Researcher: The target is a pentapeptide repeat-containing protein from Limosilactobacillus mucosae: MALTQLTPVENWVEIINDNFSKVDLANLNWHRINGACTTLNGAKLAANDLYYANIGQAKLCLLEISGLQISSLTQGVEYFSVPANYSPSHVVSASLDQFSYTAETSFGGGNSFKVWSSVNFISYGNASMVWIHVDGGL

The starting nanobody, numbered sequentially along its chain, is: QVQLVESGGGLVQAGDSLRLSCAASGRTAGIFGYGWFRQAPGKERERVASIISVTGITDYADSVKGRFTISRDNAKRTLYLQMNTLKPEDTAVYYCAAFRPLRGYYWGQGTQVTVSS

Modeller: Every structure and binding outcome here is a computed prediction, not a measurement.

Researcher: Is the binder variant with Asp59Asn and Pro101Leu an upgrade or a downgrade?

Modeller: A large predicted downgrade. Originally, Asp59 in CDR2 rests against target Phe20 and Ser21, and Pro101 in CDR3 against target Trp30, Tyr51 and Leu62. The variant has no reliable pose. Losing proline's rigid ring may matter, but either replacement could be responsible.

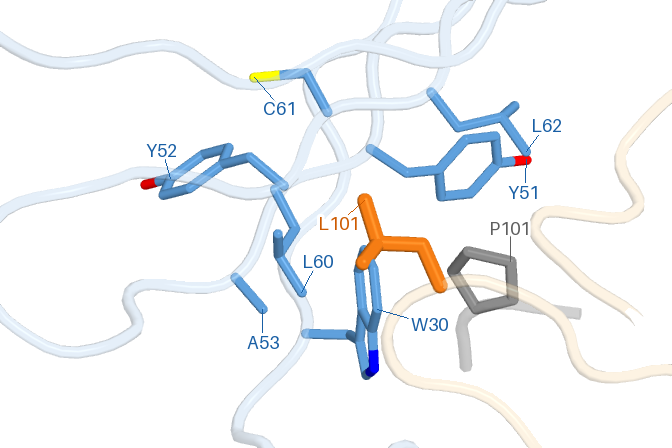
Pro101Leu overlaid on the earlier pose, with the old side chain gray, the new one orange and target residues, including Trp30, Tyr51 and Leu62, blue. Each close-up shows one of several predicted models, with close polar atoms joined by dashes; the text counts only contacts that most of the models share.

Researcher: What are Ser50Glu and Leu102Phe likely to do to binding?

Modeller: Diminish it sharply, according to the prediction. Ser50 in CDR2 grazes target Phe20, while Leu102 in CDR3 lies against target Trp30, Arg32 and Tyr51. No dependable pose emerges. A charge beside the target's phenyl ring could be costly, as could extra bulk in CDR3.

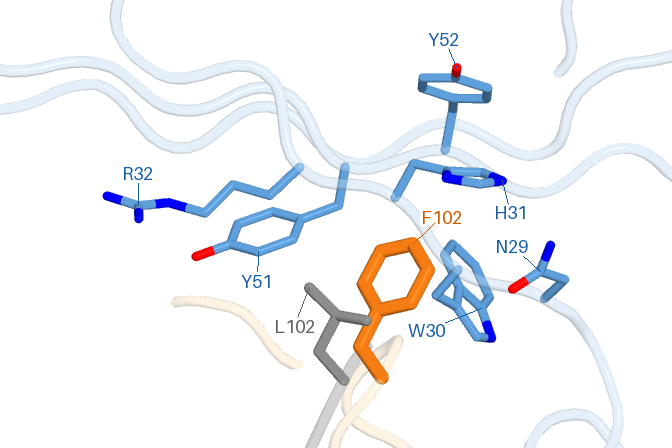
Leu102Phe overlaid on the earlier pose near target Trp30, Arg32 and Tyr51.

Researcher: Are Ala29Glu and Pro101Val good or bad news?

Modeller: Bad news: predicted binding suffers greatly. Ala29 in CDR1 brushes target Glu64 and Ser128, so glutamate might be repelled there, while valine removes the proline ring facing target Trp30. Without a credible pose, both explanations are tentative.

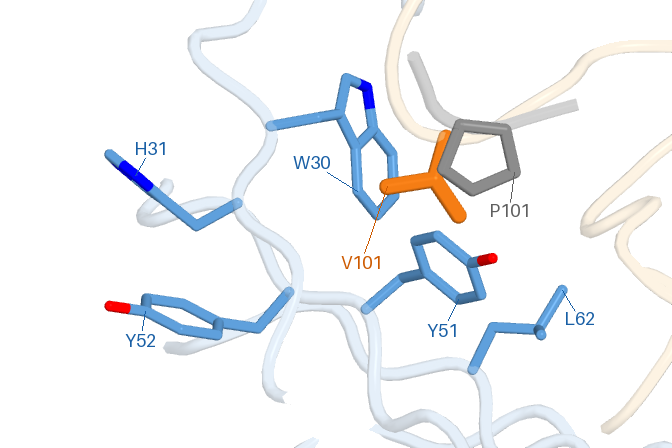
Pro101Val overlaid on the earlier pose near target Trp30, Tyr51 and Leu62.

Researcher: Does Ile57Thr impair binding or help it?

Modeller: Predicted binding is severely impaired. Ile57 in CDR2 sits against target Trp12 and Ile16, and the variant cannot be placed reliably. Smaller, more polar threonine probably covers that hydrophobic patch poorly.

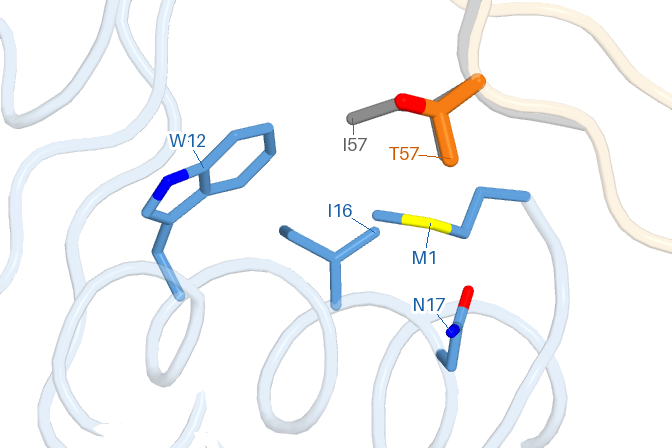
Ile57Thr overlaid on the earlier pose near target Trp12, Ile16 and Asn17.

Researcher: Do Phe32His and Phe99Leu strengthen the binder's hold?

Modeller: No, modelled binding gets much weaker. Phe32 in CDR1 meets target Leu25, Trp30, Leu60, Cys61, Leu62 and Val130, and Phe99 in CDR3 meets target Leu25, Ala26 and Trp30. The new pose is uncertain. Histidine may be too polar for this greasy surface, or leucine too small.

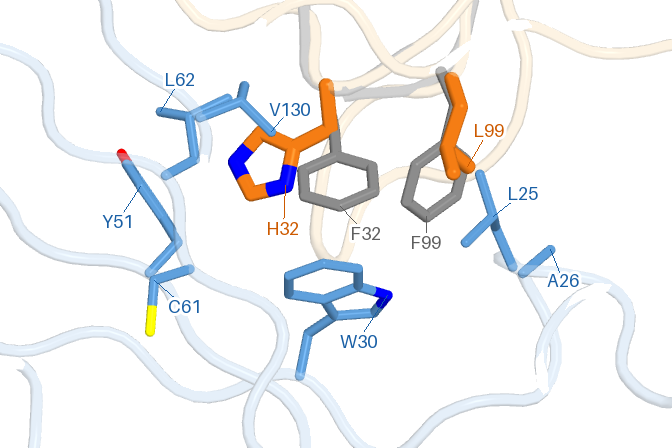
Phe32His and Phe99Leu overlaid on the earlier pose near target Leu25, Trp30 and Leu62.

Researcher: Verdict on Gly30Thr?

Modeller: Strongly detrimental in the prediction. The backbone of Gly30 in CDR1 hydrogen-bonds to target Glu64 and Ser128, whereas threonine yields no trustworthy pose. Glycine may permit a backbone shape or close approach that a branched side chain prevents.

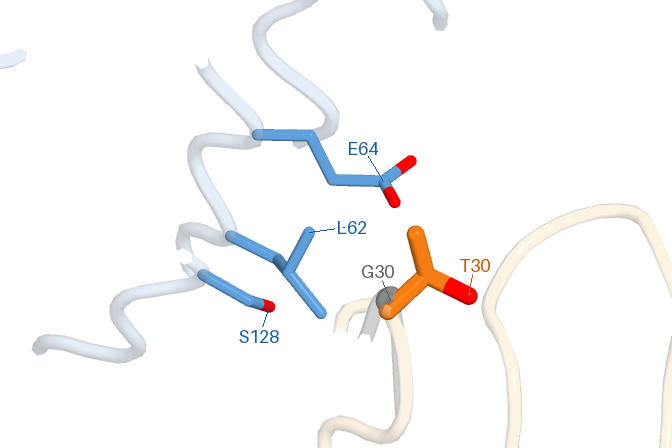
Gly30Thr overlaid on the earlier pose near target Leu62, Glu64 and Ser128.

Researcher: Is Thr58Trp, still on the starting design, an upgrade or a downgrade?

Modeller: A predicted upgrade, and it becomes the current lead. Thr58 in CDR2 only skims target Asn17. Trp58 makes a backbone hydrogen bond to it, and binder Ile57 now leans on it too. Since the bond uses the backbone, tryptophan may help by shifting how this segment sits.

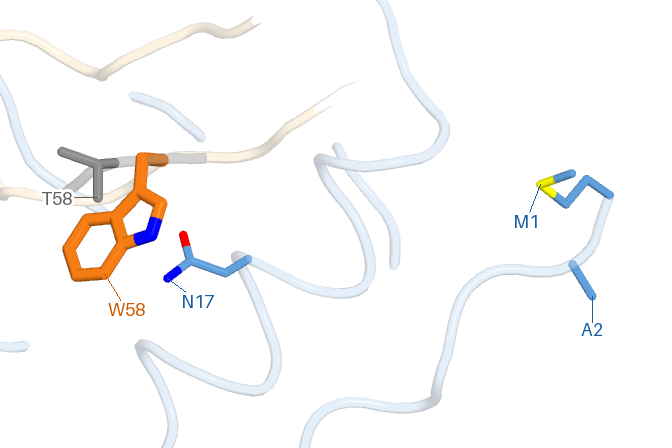
Thr58Trp with target Met1, Ala2 and Asn17.

Researcher: What are Ile31Val and Val54Ala likely to do?

Modeller: They are expected to diminish binding greatly. Ile31 in CDR1 lightly touches target Leu62 and Val130, and Val54 in CDR2 rests on that same valine. Both replacements trim hydrophobic side chains and may leave it less covered, but there is no reliable pose to check.

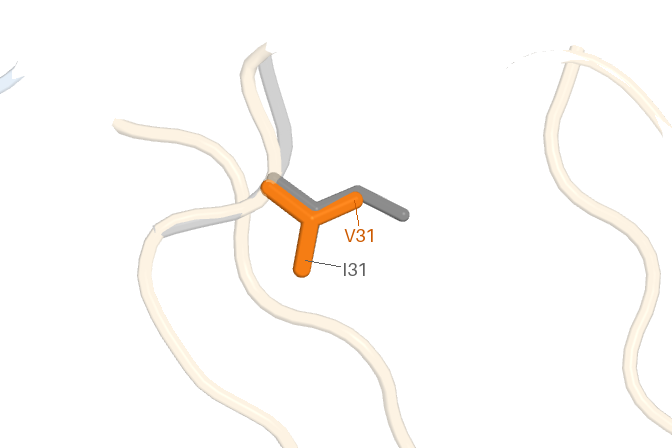
Ile31Val overlaid on the earlier pose, with no target residue close enough to draw.

Researcher: Are Phe32Met and Val54Gln good or bad news?

Modeller: Good news: predicted binding rises, and both join the current lead. Met32 keeps phenylalanine's contacts except target Leu25. Gln54 hydrogen-bonds to the backbone of target Ser128 and Val130, which valine's side chain cannot do. Binder Ile52, Ser53 and Thr55 also gain contact with target Leu60, Val130 and Trp131, respectively. The new bonds plausibly help, though neither replacement can take sole credit.

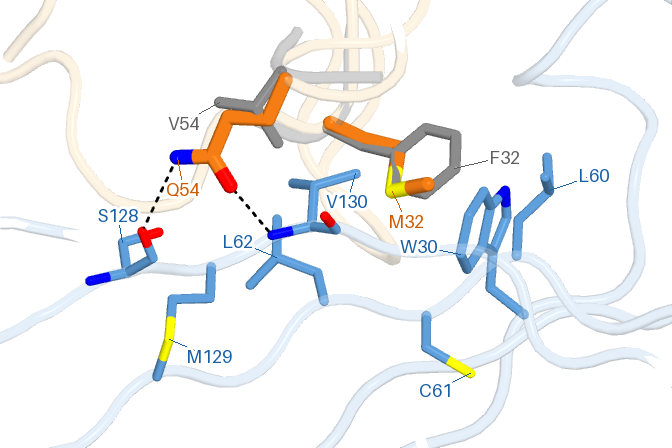
Phe32Met and Val54Gln with target Trp30, Leu60, Ser128 and Val130.

Researcher: Do Met32Phe and Arg100Asp impair binding or help it?

Modeller: They heavily impair computed binding, leaving no dependable pose. Arg100 in CDR3 has no stable target contact, so contacts don't explain a cost there. Phenylalanine is accommodated at position 32 in earlier designs, which casts suspicion on the charge reversal without isolating it.

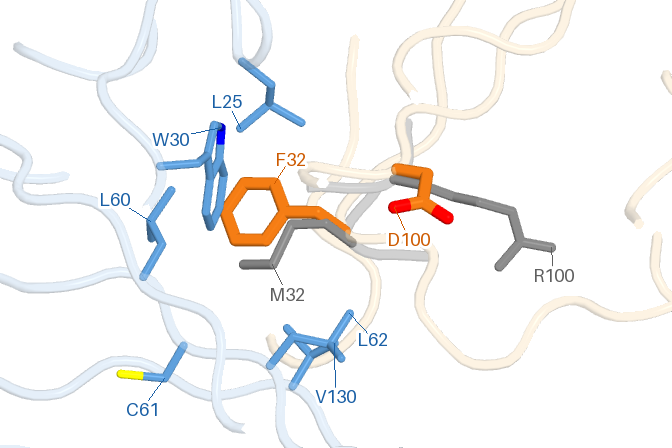
Met32Phe and Arg100Asp overlaid on the earlier pose near target Trp30, Leu60 and Leu62.

Researcher: Does Ile57Trp strengthen the hold?

Modeller: No, predicted binding gets far weaker. In the current lead, Ile57 nestles against target Phe20 and Ile132, while the variant has no convincing placement. Tryptophan is hydrophobic too, so the difficulty may be fitting its large ring into this particular version of CDR2.

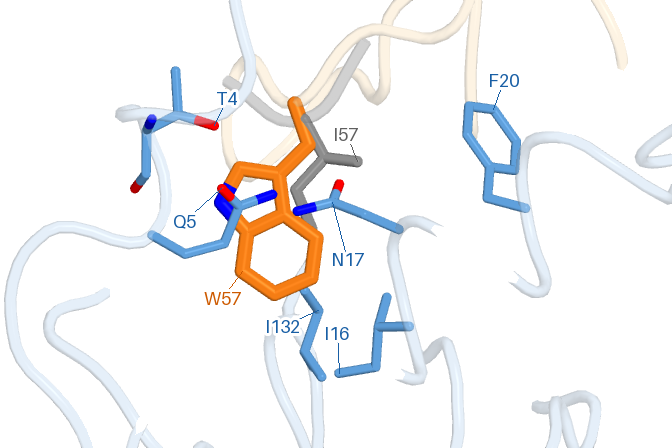
Ile57Trp overlaid on the earlier pose near target Ile16, Phe20 and Ile132.

Researcher: Verdict on Met32Val?

Modeller: About neutral in the prediction, so Met32 stays. Valine retains target Trp30, Leu60 and Leu62, gives up Cys61 and Val130, and picks up Leu25. This patch seems to accept hydrophobic side chains of several shapes.

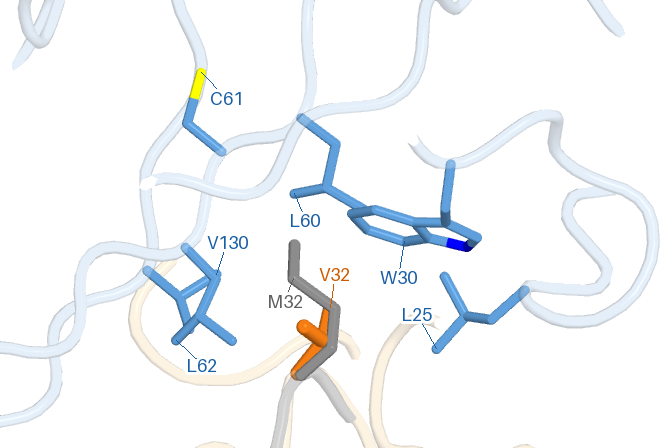
Met32Val with target Leu25, Trp30, Leu60 and Leu62.

Researcher: Is Asp59Gly an upgrade or a downgrade?

Modeller: A predicted upgrade, carried into the current lead. Asp59 rests on target Ser21, whereas glycine scarcely reaches it or Phe20. The gains are elsewhere, in the binder's framework: Arg47 hydrogen-bonds to the backbone of target Phe20, and binder Tyr60 bonds through its own backbone to target Ser21. Removing the side chain may let these surfaces settle closer.

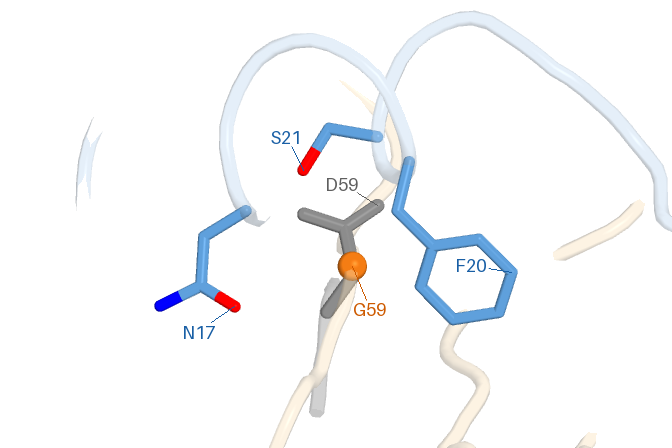
Asp59Gly with target Asn17, Phe20 and Ser21.

Researcher: What's Pro101Met likely to do?

Modeller: Diminish predicted binding substantially. Methionine still meets target Trp30 and Tyr51 but loses Leu62. Binder Met32, Gln54 and Leu102 also lose their packing against target Cys61, Val130 and Trp30, respectively. Proline probably holds CDR3 in a shape that supports the wider interface.

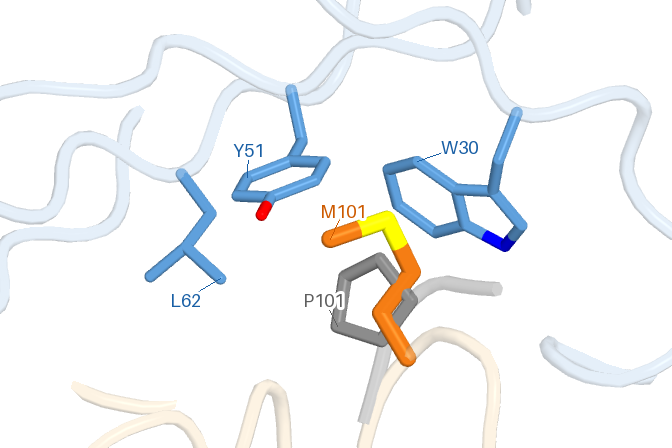
Pro101Met with target Trp30, Tyr51 and Leu62.

Researcher: Are Leu102Trp and Tyr105Thr good or bad news?

Modeller: Bad news: modelled binding falls steeply. Trp102 keeps leucine's partners and adds target His31. However, Tyr105 in CDR3 hydrogen-bonds to target Asp24 and lies against it and Ala26, while threonine merely grazes that alanine. Binder Met32 also loses target Cys61, and binder Arg47 and Ser50 lose their bond and packing with target Phe20. Losing tyrosine is a plausible cause, but tryptophan's bulk may contribute.

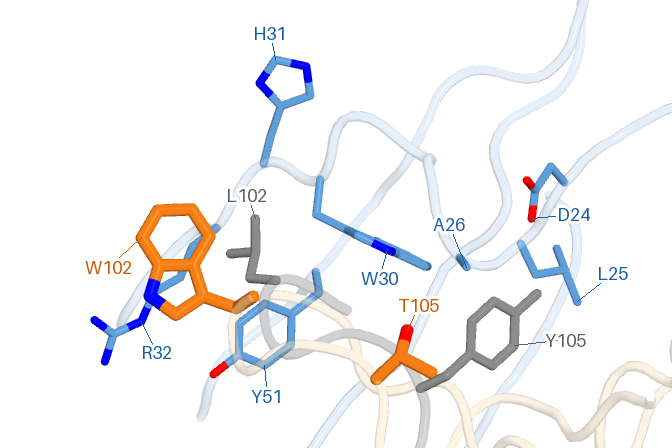
Leu102Trp and Tyr105Thr with target Asp24, Ala26, Trp30 and His31.

Researcher: Do Ile52Asn and Leu102Val impair binding or help it?

Modeller: Binding is predicted to be badly impaired. Ile52 in CDR2 covers target Phe20 and Leu60, an unpromising setting for polar asparagine. Valine may also lack leucine's reach toward target Trp30, Arg32 and Tyr51. The pose is unresolved, and the two effects cannot be separated.

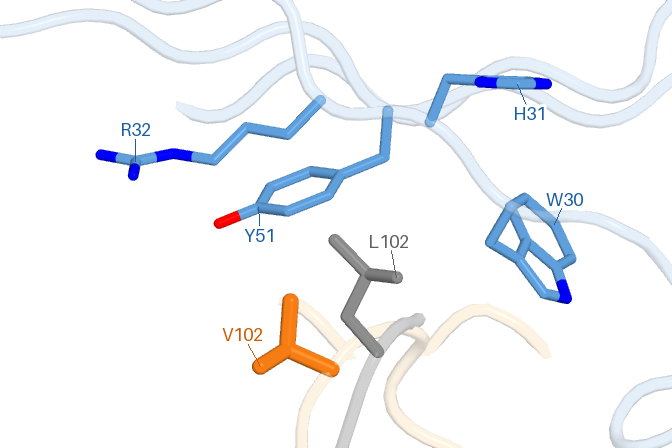
Leu102Val overlaid on the earlier pose near target Trp30, Arg32 and Tyr51.

Researcher: Do Ile51Val and Ile57Trp strengthen the hold?

Modeller: No, predicted binding stays roughly where it is, and neither is kept. Ile51 in CDR2 brushes target Phe20, and valine makes no lasting contact. Trp57 keeps target Ile16, Phe20 and Ile132, trading Asn17 for Trp12 and His90. Binder Ile52 gains target Leu25, but binder Met32 loses target Cys61, and binder Arg47 and Ser50 lose their links to target Phe20. Gains and losses may cancel. Tryptophan's tolerance here could reflect Val51, Gly59 or both.

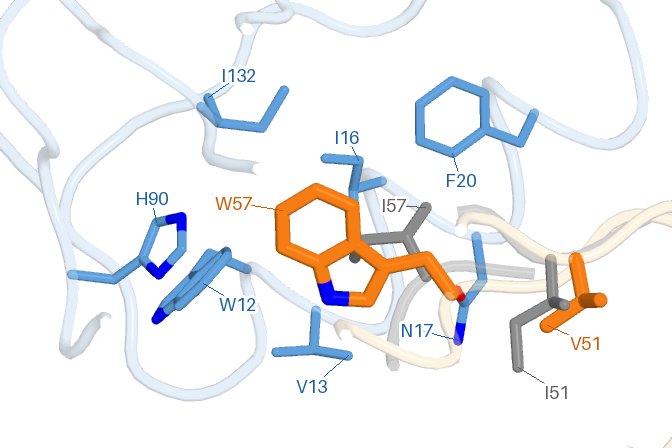
Ile57Trp and Ile51Val with target Trp12, Phe20, His90 and Ile132.

Researcher: Which design is best overall?

Modeller: The one carrying Phe32Met, Val54Gln, Thr58Trp and Asp59Gly. It has a confidently modelled interface and is predicted to bind far better than the start: QVQLVESGGGLVQAGDSLRLSCAASGRTAGIMGYGWFRQAPGKERERVASIISQTGIWGYADSVKGRFTISRDNAKRTLYLQMNTLKPEDTAVYYCAAFRPLRGYYWGQGTQVTVSS

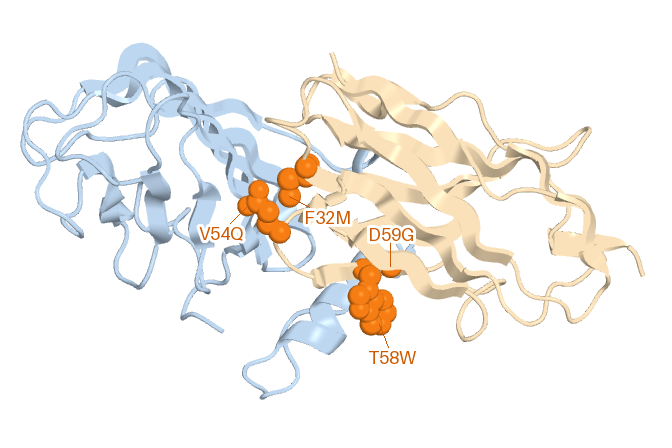
The whole final complex, with the target pale blue, the binder pale orange and side chains that differ from the start as orange spheres.

Researcher: What does this target want from a binder?

Modeller: The predictions favor hydrophobic cover around target Trp30 and Leu62. On the binder, that means a nonpolar residue at 32, where methionine and valine do about equally well, and rigid Pro101, accompanied by Phe99 and Leu102. Binder Ile52 and Ile57 cover another patch around target Phe20.

They also favor hydrogen bonds around those patches: binder Gly30 and Gln54 to the target's Ser128 region, binder Trp58's backbone to target Asn17, and binder Tyr105 to target Asp24. Glycine at binder position 59 appears to help the framework bond to target Phe20 and Ser21.

Single replacements argue against threonine at binder positions 30 and 57 and methionine at 101, while tryptophan at 57 depends on its surroundings. Paired replacements suggest, less certainly, avoiding polar residues at 32 and 52, acidic ones at 29, 50 and 100, and smaller ones at 99, 102 and 105.